Mutating a nanobody against a Treponema pedis DUF6973 protein

The binder, a nanobody, covers a largely helical surface of a DUF6973 domain-containing protein from Treponema pedis. Leucines, isoleucines and phenylalanines form a hydrophobic patch there, alongside strands, loops and several charged side chains.

Target sequence: MKRDEGSERGAFRHALWQSIIASKDGFSVATDIGNGHDKDILKMNKPPYADLESADAFAEQLNNIIGRGIGLDNTNASPSELAKMVLDEFHTNGLFTVTKNEDGSYGAQYTRLSKEEYDYAIGILNKLNEKGLINK

Starting nanobody: QVQLVESGGGLVQAGGSLRLSCAASGFTGRIPIMYWYRQAPGKEREWVAAITWYSDSTEYADSVKGRFTISRDNAKNTVYLQMNSLKPEDTAVYYCYVIAYGNYWGQGTQVTVSA

A model of the two together, with the target as the first chain:
């Protein structure tokens, strides 16, 4: 069974929940929740990694940093506003996903949503907003 | 295209100071972490320091802790390394490194600390 490790869905989820916490509770709280007291990401070797779990953990922490930035820039924004901003970021600049290299190692890289993927995701977000499913 | 350009290296006496800069260009988004590494002659490249996007977290190798300070200016996409109380063992080529649309290294700047 395939996990969502290193995926675009995983990247979006990590950036979004960190943006929500940072927007509501501030940078220090978001960082503590996202990482606890562990700052190993700053000491981590650069990709490539021998295993998927290590590459995924690195990509998650990178996406957490991006999401915190979005949340800090948008204090007390609603979850739906933040979801839009994270999708905008994902389309415009990218979020980090994991790729498998030809030699079997794993790397973390920026991945942009295509316009088609972005439009689809925006469509889903708009339908959820119309039903009141994400503003809570 | 994406480029990293280090500057500020040179020859300095032990106990002196230098400030290194690394300007990143060609990036369109946030650069979540910027790093300094160094490589002394005959040794493997080693991590020196790292800083997150909002400068909220910094970490240093034990060998430079208390002597070196990393900082960044996001408007210029530039990372700095203030190196104080320099020792001969700090002699190395210093590299900046970022992860973005790939793994990007600068070409390095030589720091030489004389006794």

Every structure and outcome here comes from computational prediction, with no assay behind it. Numbering runs sequentially along each chain, without an antibody scheme. Mutations are always in the binder, and each variant is built on and compared with the baseline, the best design so far.

1. Q: What do I33P and Y97R do to affinity for the target?

A: They lower predicted affinity sharply. In the baseline, I33 in CDR1 rests against target I41, L42, L62 and I65, and Y97 in CDR3 against target K46. The variant cannot be placed reliably, so its contacts are unknown. Proline may distort the backbone, or arginine may repel the lysine.

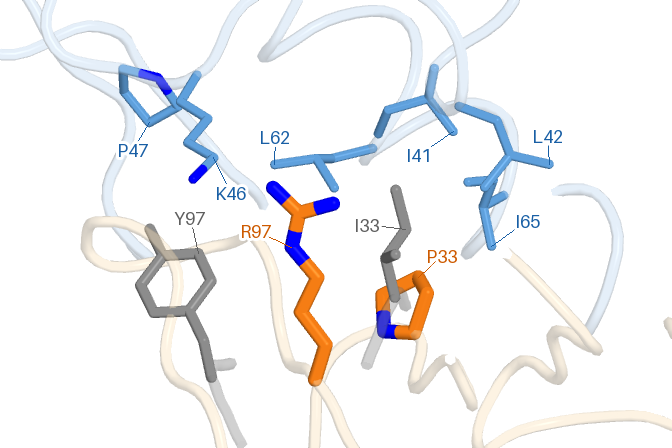
I33P and Y97R near target L42, K46, L62 and I65, with old side chains gray, new ones orange and target residues blue. Only one of the repeated predictions is pictured each time, with dashes for its possible hydrogen bonds; the description keeps to bonds found in a majority of the models.

2. Q: In what direction, if any, do Y54N and A100D move binding?

A: Predicted binding stays about level. Y54 in CDR2 touches target F27, G69 and L72 and hydrogen-bonds to target D73 and the G69 backbone; asparagine keeps only the F27 contact. In CDR3, A100 lies against target Y110, which aspartate merely grazes. New contacts from binder R30 to target G69 and I70 may compensate. The baseline stands.

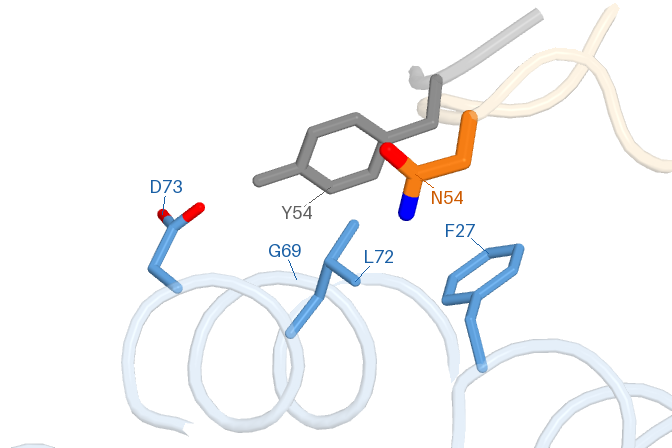
Y54N beside target F27, G69, L72 and D73.

3. Q: Do I33Y and Y54L make the binder stick better?

A: No, predicted binding is worse. Y33 keeps target L42, L62 and I65 but loses I41, L54 reaches only target F27, and binder Y97 and W105 leave target K46. Similar losses at position 54 are tolerated in variant 2, so the bulky Y33 is the likelier cause, though it is not tested alone.

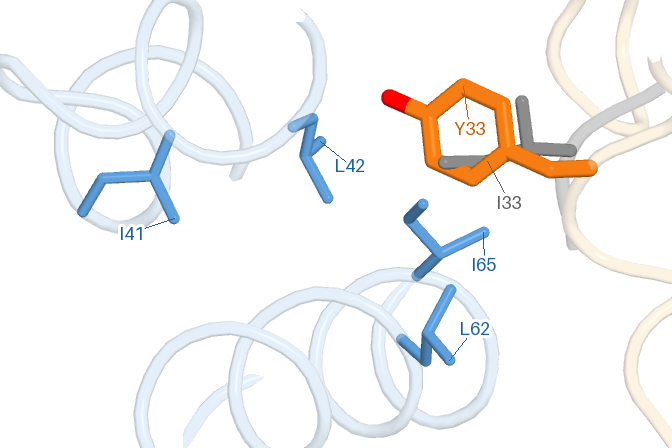
I33Y among target I41, L42, L62 and I65.

4. Q: How does the variant with S55G and A100T bind compared with the baseline?

A: It is predicted to bind more tightly and becomes the baseline. Position 55 in CDR2 makes no lasting target contact either way. T100 keeps alanine's contact with target Y110 and adds a hydrogen bond between their backbones. Threonine favors extended conformations, which may suit pairing with this target strand, although glycine's flexibility could also contribute.

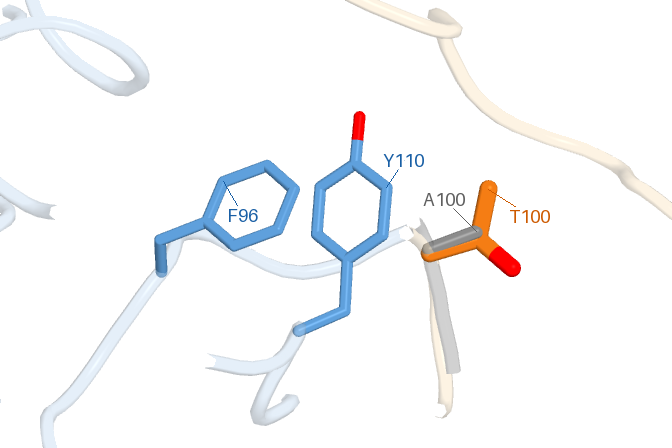
A100T near target F96 and Y110.

5. Q: How is binding affected by I99W?

A: Hardly at all, by prediction. I99 in CDR3 touches target P47 and F58, and tryptophan also reaches target K46, L62, F96 and A108. Losses elsewhere, including the salt bridge from binder R30 to target D73, may cancel the benefit of that wider coverage. The baseline keeps isoleucine.

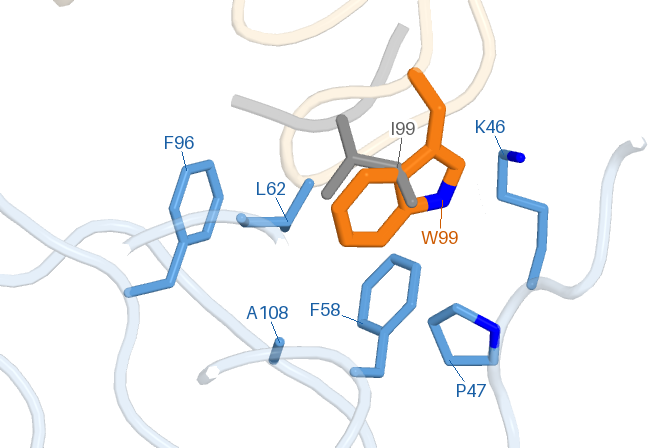
I99W with target K46, P47, F58, L62, F96 and A108.

6. Q: Would D56W and Y101E help or hurt the interaction?

A: Neither, really, in the prediction. In CDR2, W56 replaces a negative charge near target D38 with a ring against target F27. In CDR3, Y101 lies against target Y110 and R112 and hydrogen-bonds to R112 and the N93 backbone, whereas glutamate only skims the target. A gain may be offsetting a loss. Neither mutation is kept.

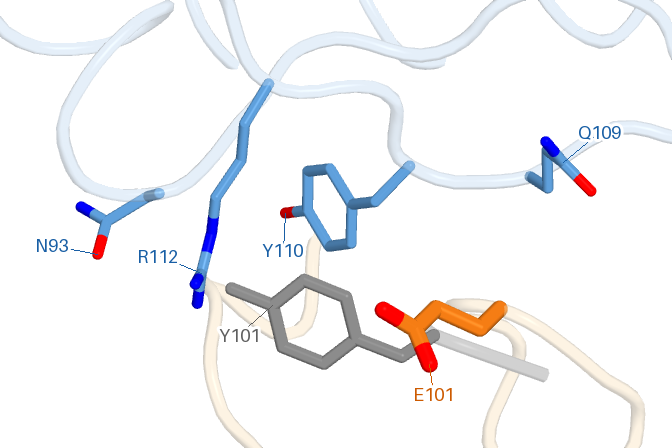
Y101E near target N93, Q109, Y110 and R112.

7. Q: What does T100R do to affinity?

A: It lowers predicted affinity. Arginine still touches target Y110, but the backbone hydrogen bond disappears. Binder Y97 and I99 also lose target K46 and P47, respectively, suggesting that the long side chain shifts how CDR3 sits.

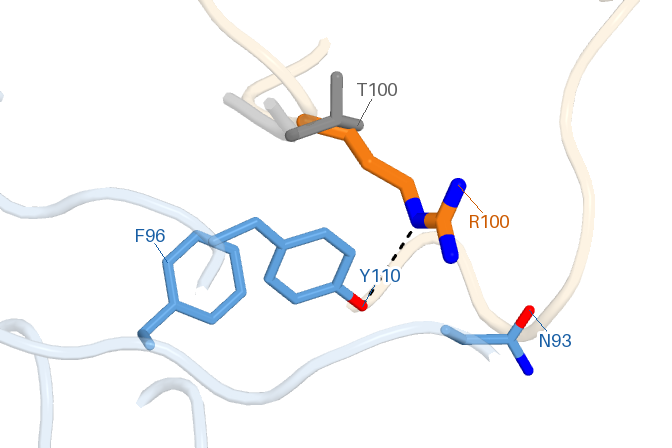
T100R near target N93, F96 and Y110.

8. Q: Which way, if any, do P32A and Y101W move binding?

A: Downward, as modelled. P32 in CDR1 nestles among target L62, I65, I66 and F96, while the smaller alanine just brushes the first two. W101 stays against target Y110 and R112 but lacks tyrosine's hydroxyl and loses its hydrogen bonds. Either loss could contribute.

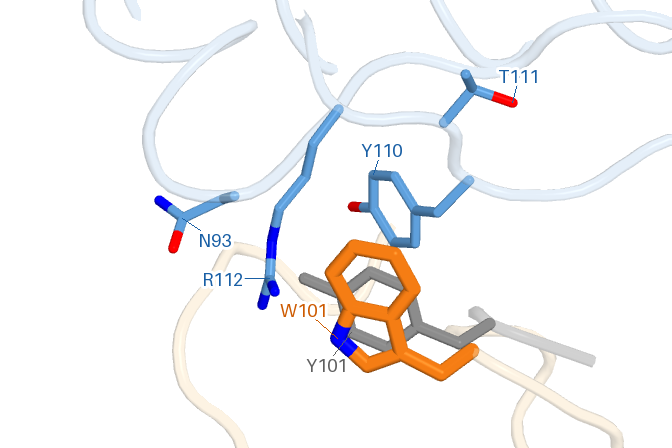
Y101W beside target N93, Y110, T111 and R112.

9. Q: Does T28G make the binder stick better?

A: No, predicted binding stays roughly where it is. T28 in CDR1 hydrogen-bonds to target N93 through both side chain and backbone, while glycine scarcely reaches it. Those bonds appear to add little, perhaps because water can replace them. The baseline keeps threonine.

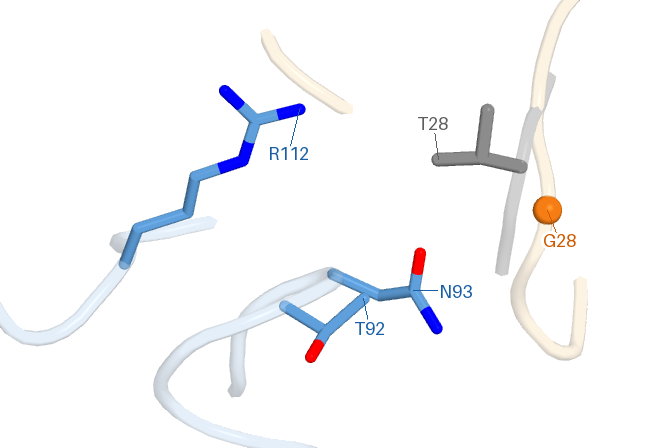
T28G near target T92, N93 and R112.

10. Q: How does the S57E variant bind compared with the baseline?

A: It is predicted to bind more tightly, and S57E is carried forward. Serine at this CDR2 position only grazes target L42. The longer glutamate reaches a target helix, resting on T31 and hydrogen-bonding to N35. That gain apparently outweighs the loss of binder Y54's hydrogen bonds to target G69 and D73.

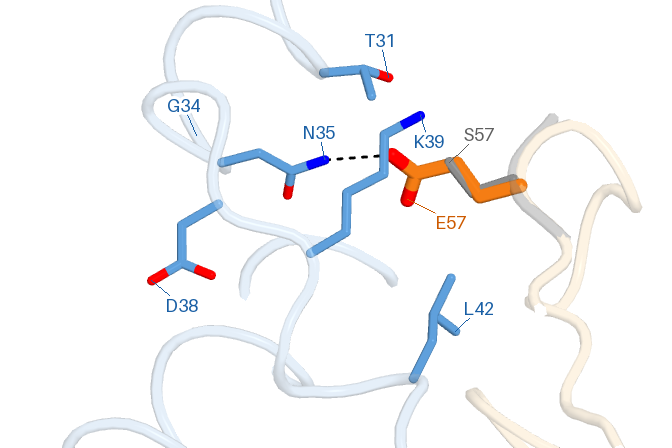
S57E with target T31, N35, D38 and L42.

11. Q: How is binding affected by T58I and Y101L?

A: Very negatively, by prediction. Position 58 in CDR2 has only a glancing contact with target L42 either way. L101 gives up tyrosine's hold on target N93, Y110 and R112, and binder T100 loses its backbone bond to target Y110. That bond survives Y101E in variant 6, so wider CDR3 disruption may explain the drop, though T58I could share the blame.

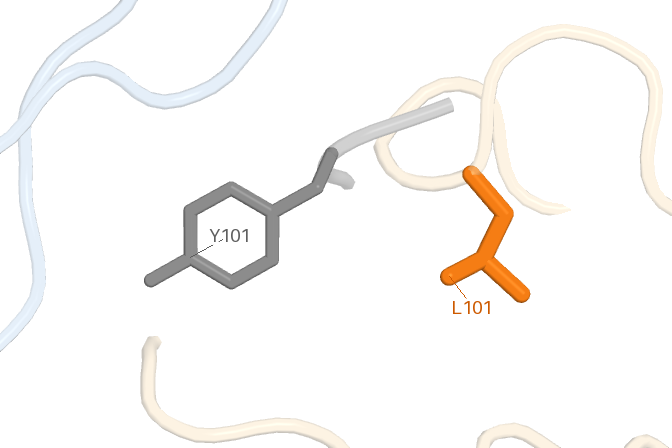
Y101L with the old binder laid onto the new pose and no target residue close enough to draw.

12. Q: Would Y54R and D56P help or hurt the interaction?

A: They are predicted to hurt greatly. R54 keeps target G69 and forms a salt bridge with target D73, but loses tyrosine's contacts with target F27 and L72. P56 also loses aspartate's contact with target F27. Uncovering that ring may be costly, and proline may distort CDR2.

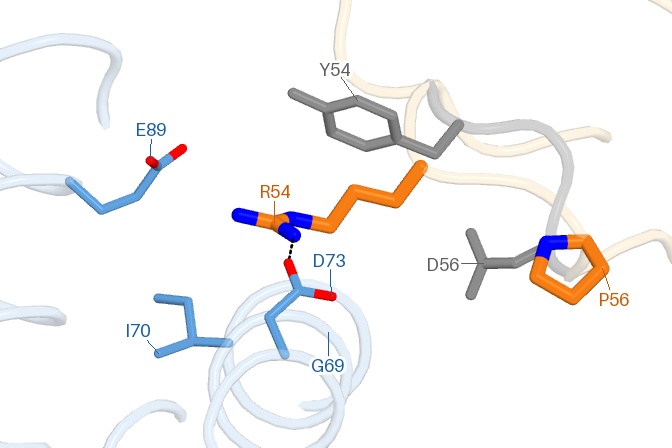
Y54R and D56P, with the old binder laid onto the new pose, near target G69, I70, D73 and E89.

13. Q: What do P32W and I33Y do to affinity?

A: They lower predicted affinity steeply. Binder P32 and I33 together cover the hydrophobic patch around target L62 and I65. No dependable bound structure emerges for the variant, so contacts cannot explain the result. Two large rings may simply not fit against the helix.

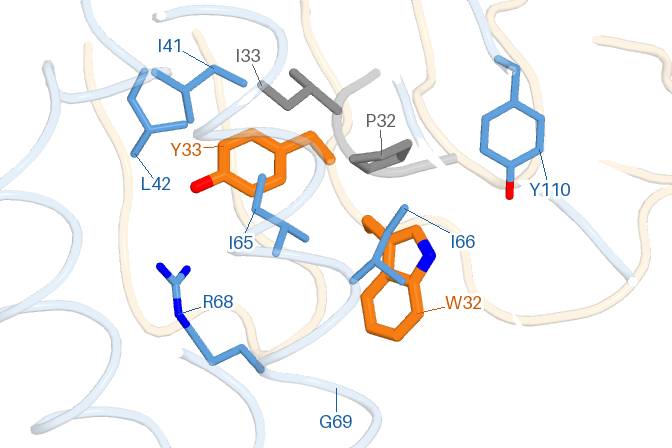
P32W and I33Y near target I41, L42, I65, I66 and Y110.

14. Q: In what direction, if any, do P32I and I99W move binding?

A: Far downward, as modelled. I32 touches the same target residues as proline, and W99 adds target L62, F96 and A108, so these contacts do not explain the fall. Elsewhere, binder F27 loses target Y110, and binder R30 swaps target D73 for E89. Since I99W alone is neutral on an earlier baseline, replacing proline may reshape CDR1, or the two larger residues may crowd each other.

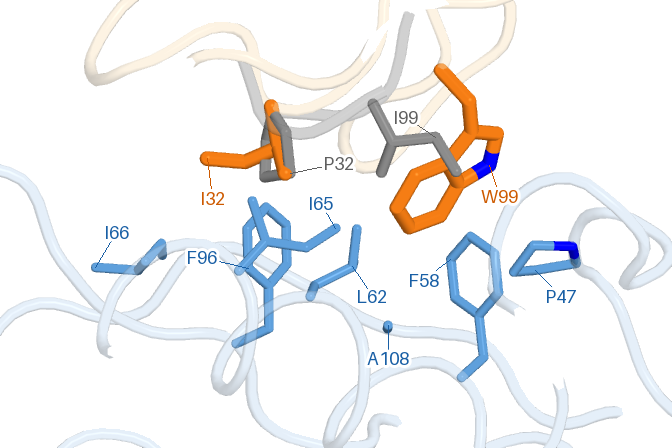
P32I and I99W among target P47, F58, L62, I65, I66 and F96.

15. Q: Do A50N and Y54F make the binder stick better?

A: Yes, predicted binding improves, and both are kept. In CDR2, A50 rests on target L42, whereas asparagine only brushes target L42 and K46. F54 keeps target F27, G69 and L72 and adds I65 and R68. The baseline's Y54 no longer hydrogen-bonds to the target, so dropping its hydroxyl may let the ring settle closer, though neither mutation is tested alone.

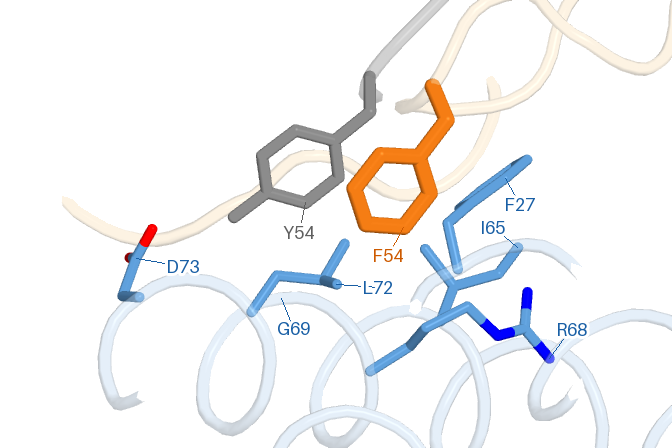
Y54F beside target F27, I65, R68, G69 and L72.

Variant 15 is the best design overall. It carries A50N, Y54F, S55G, S57E and A100T and is predicted to bind far better than the starting nanobody.

Final sequence: QVQLVESGGGLVQAGGSLRLSCAASGFTGRIPIMYWYRQAPGKEREWVANITWFGDETEYADSVKGRFTISRDNAKNTVYLQMNSLKPEDTAVYYCYVITYGNYWGQGTQVTVSA

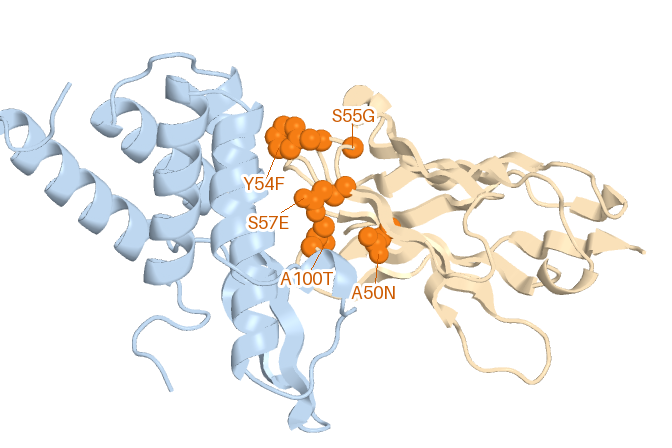
The final complex, with the target pale blue, the binder pale orange and side chains that differ from the start as orange spheres.

The predictions favor compact nonpolar residues, binder P32 and I33, over the patch around target L62 and I65. In CDR2, they favor a phenylalanine at 54 against target F27 and L72, introduced together with N50, and a glutamate at 57 that reaches target N35. In CDR3, they favor T100, introduced with G55 and paired with the backbone of target Y110, next to a Y101 that hydrogen-bonds to target N93 and R112. Binder R30 forms a salt bridge with target D73, but its importance is untested.

Extra bulk at binder position 99 brings no predicted gain. The computed results argue against arginine at 100 and, less certainly because the mutations come in pairs, against replacing P32, putting proline or tyrosine at 33, putting leucine or tryptophan at 101, or combining arginine at 54 with proline at 56.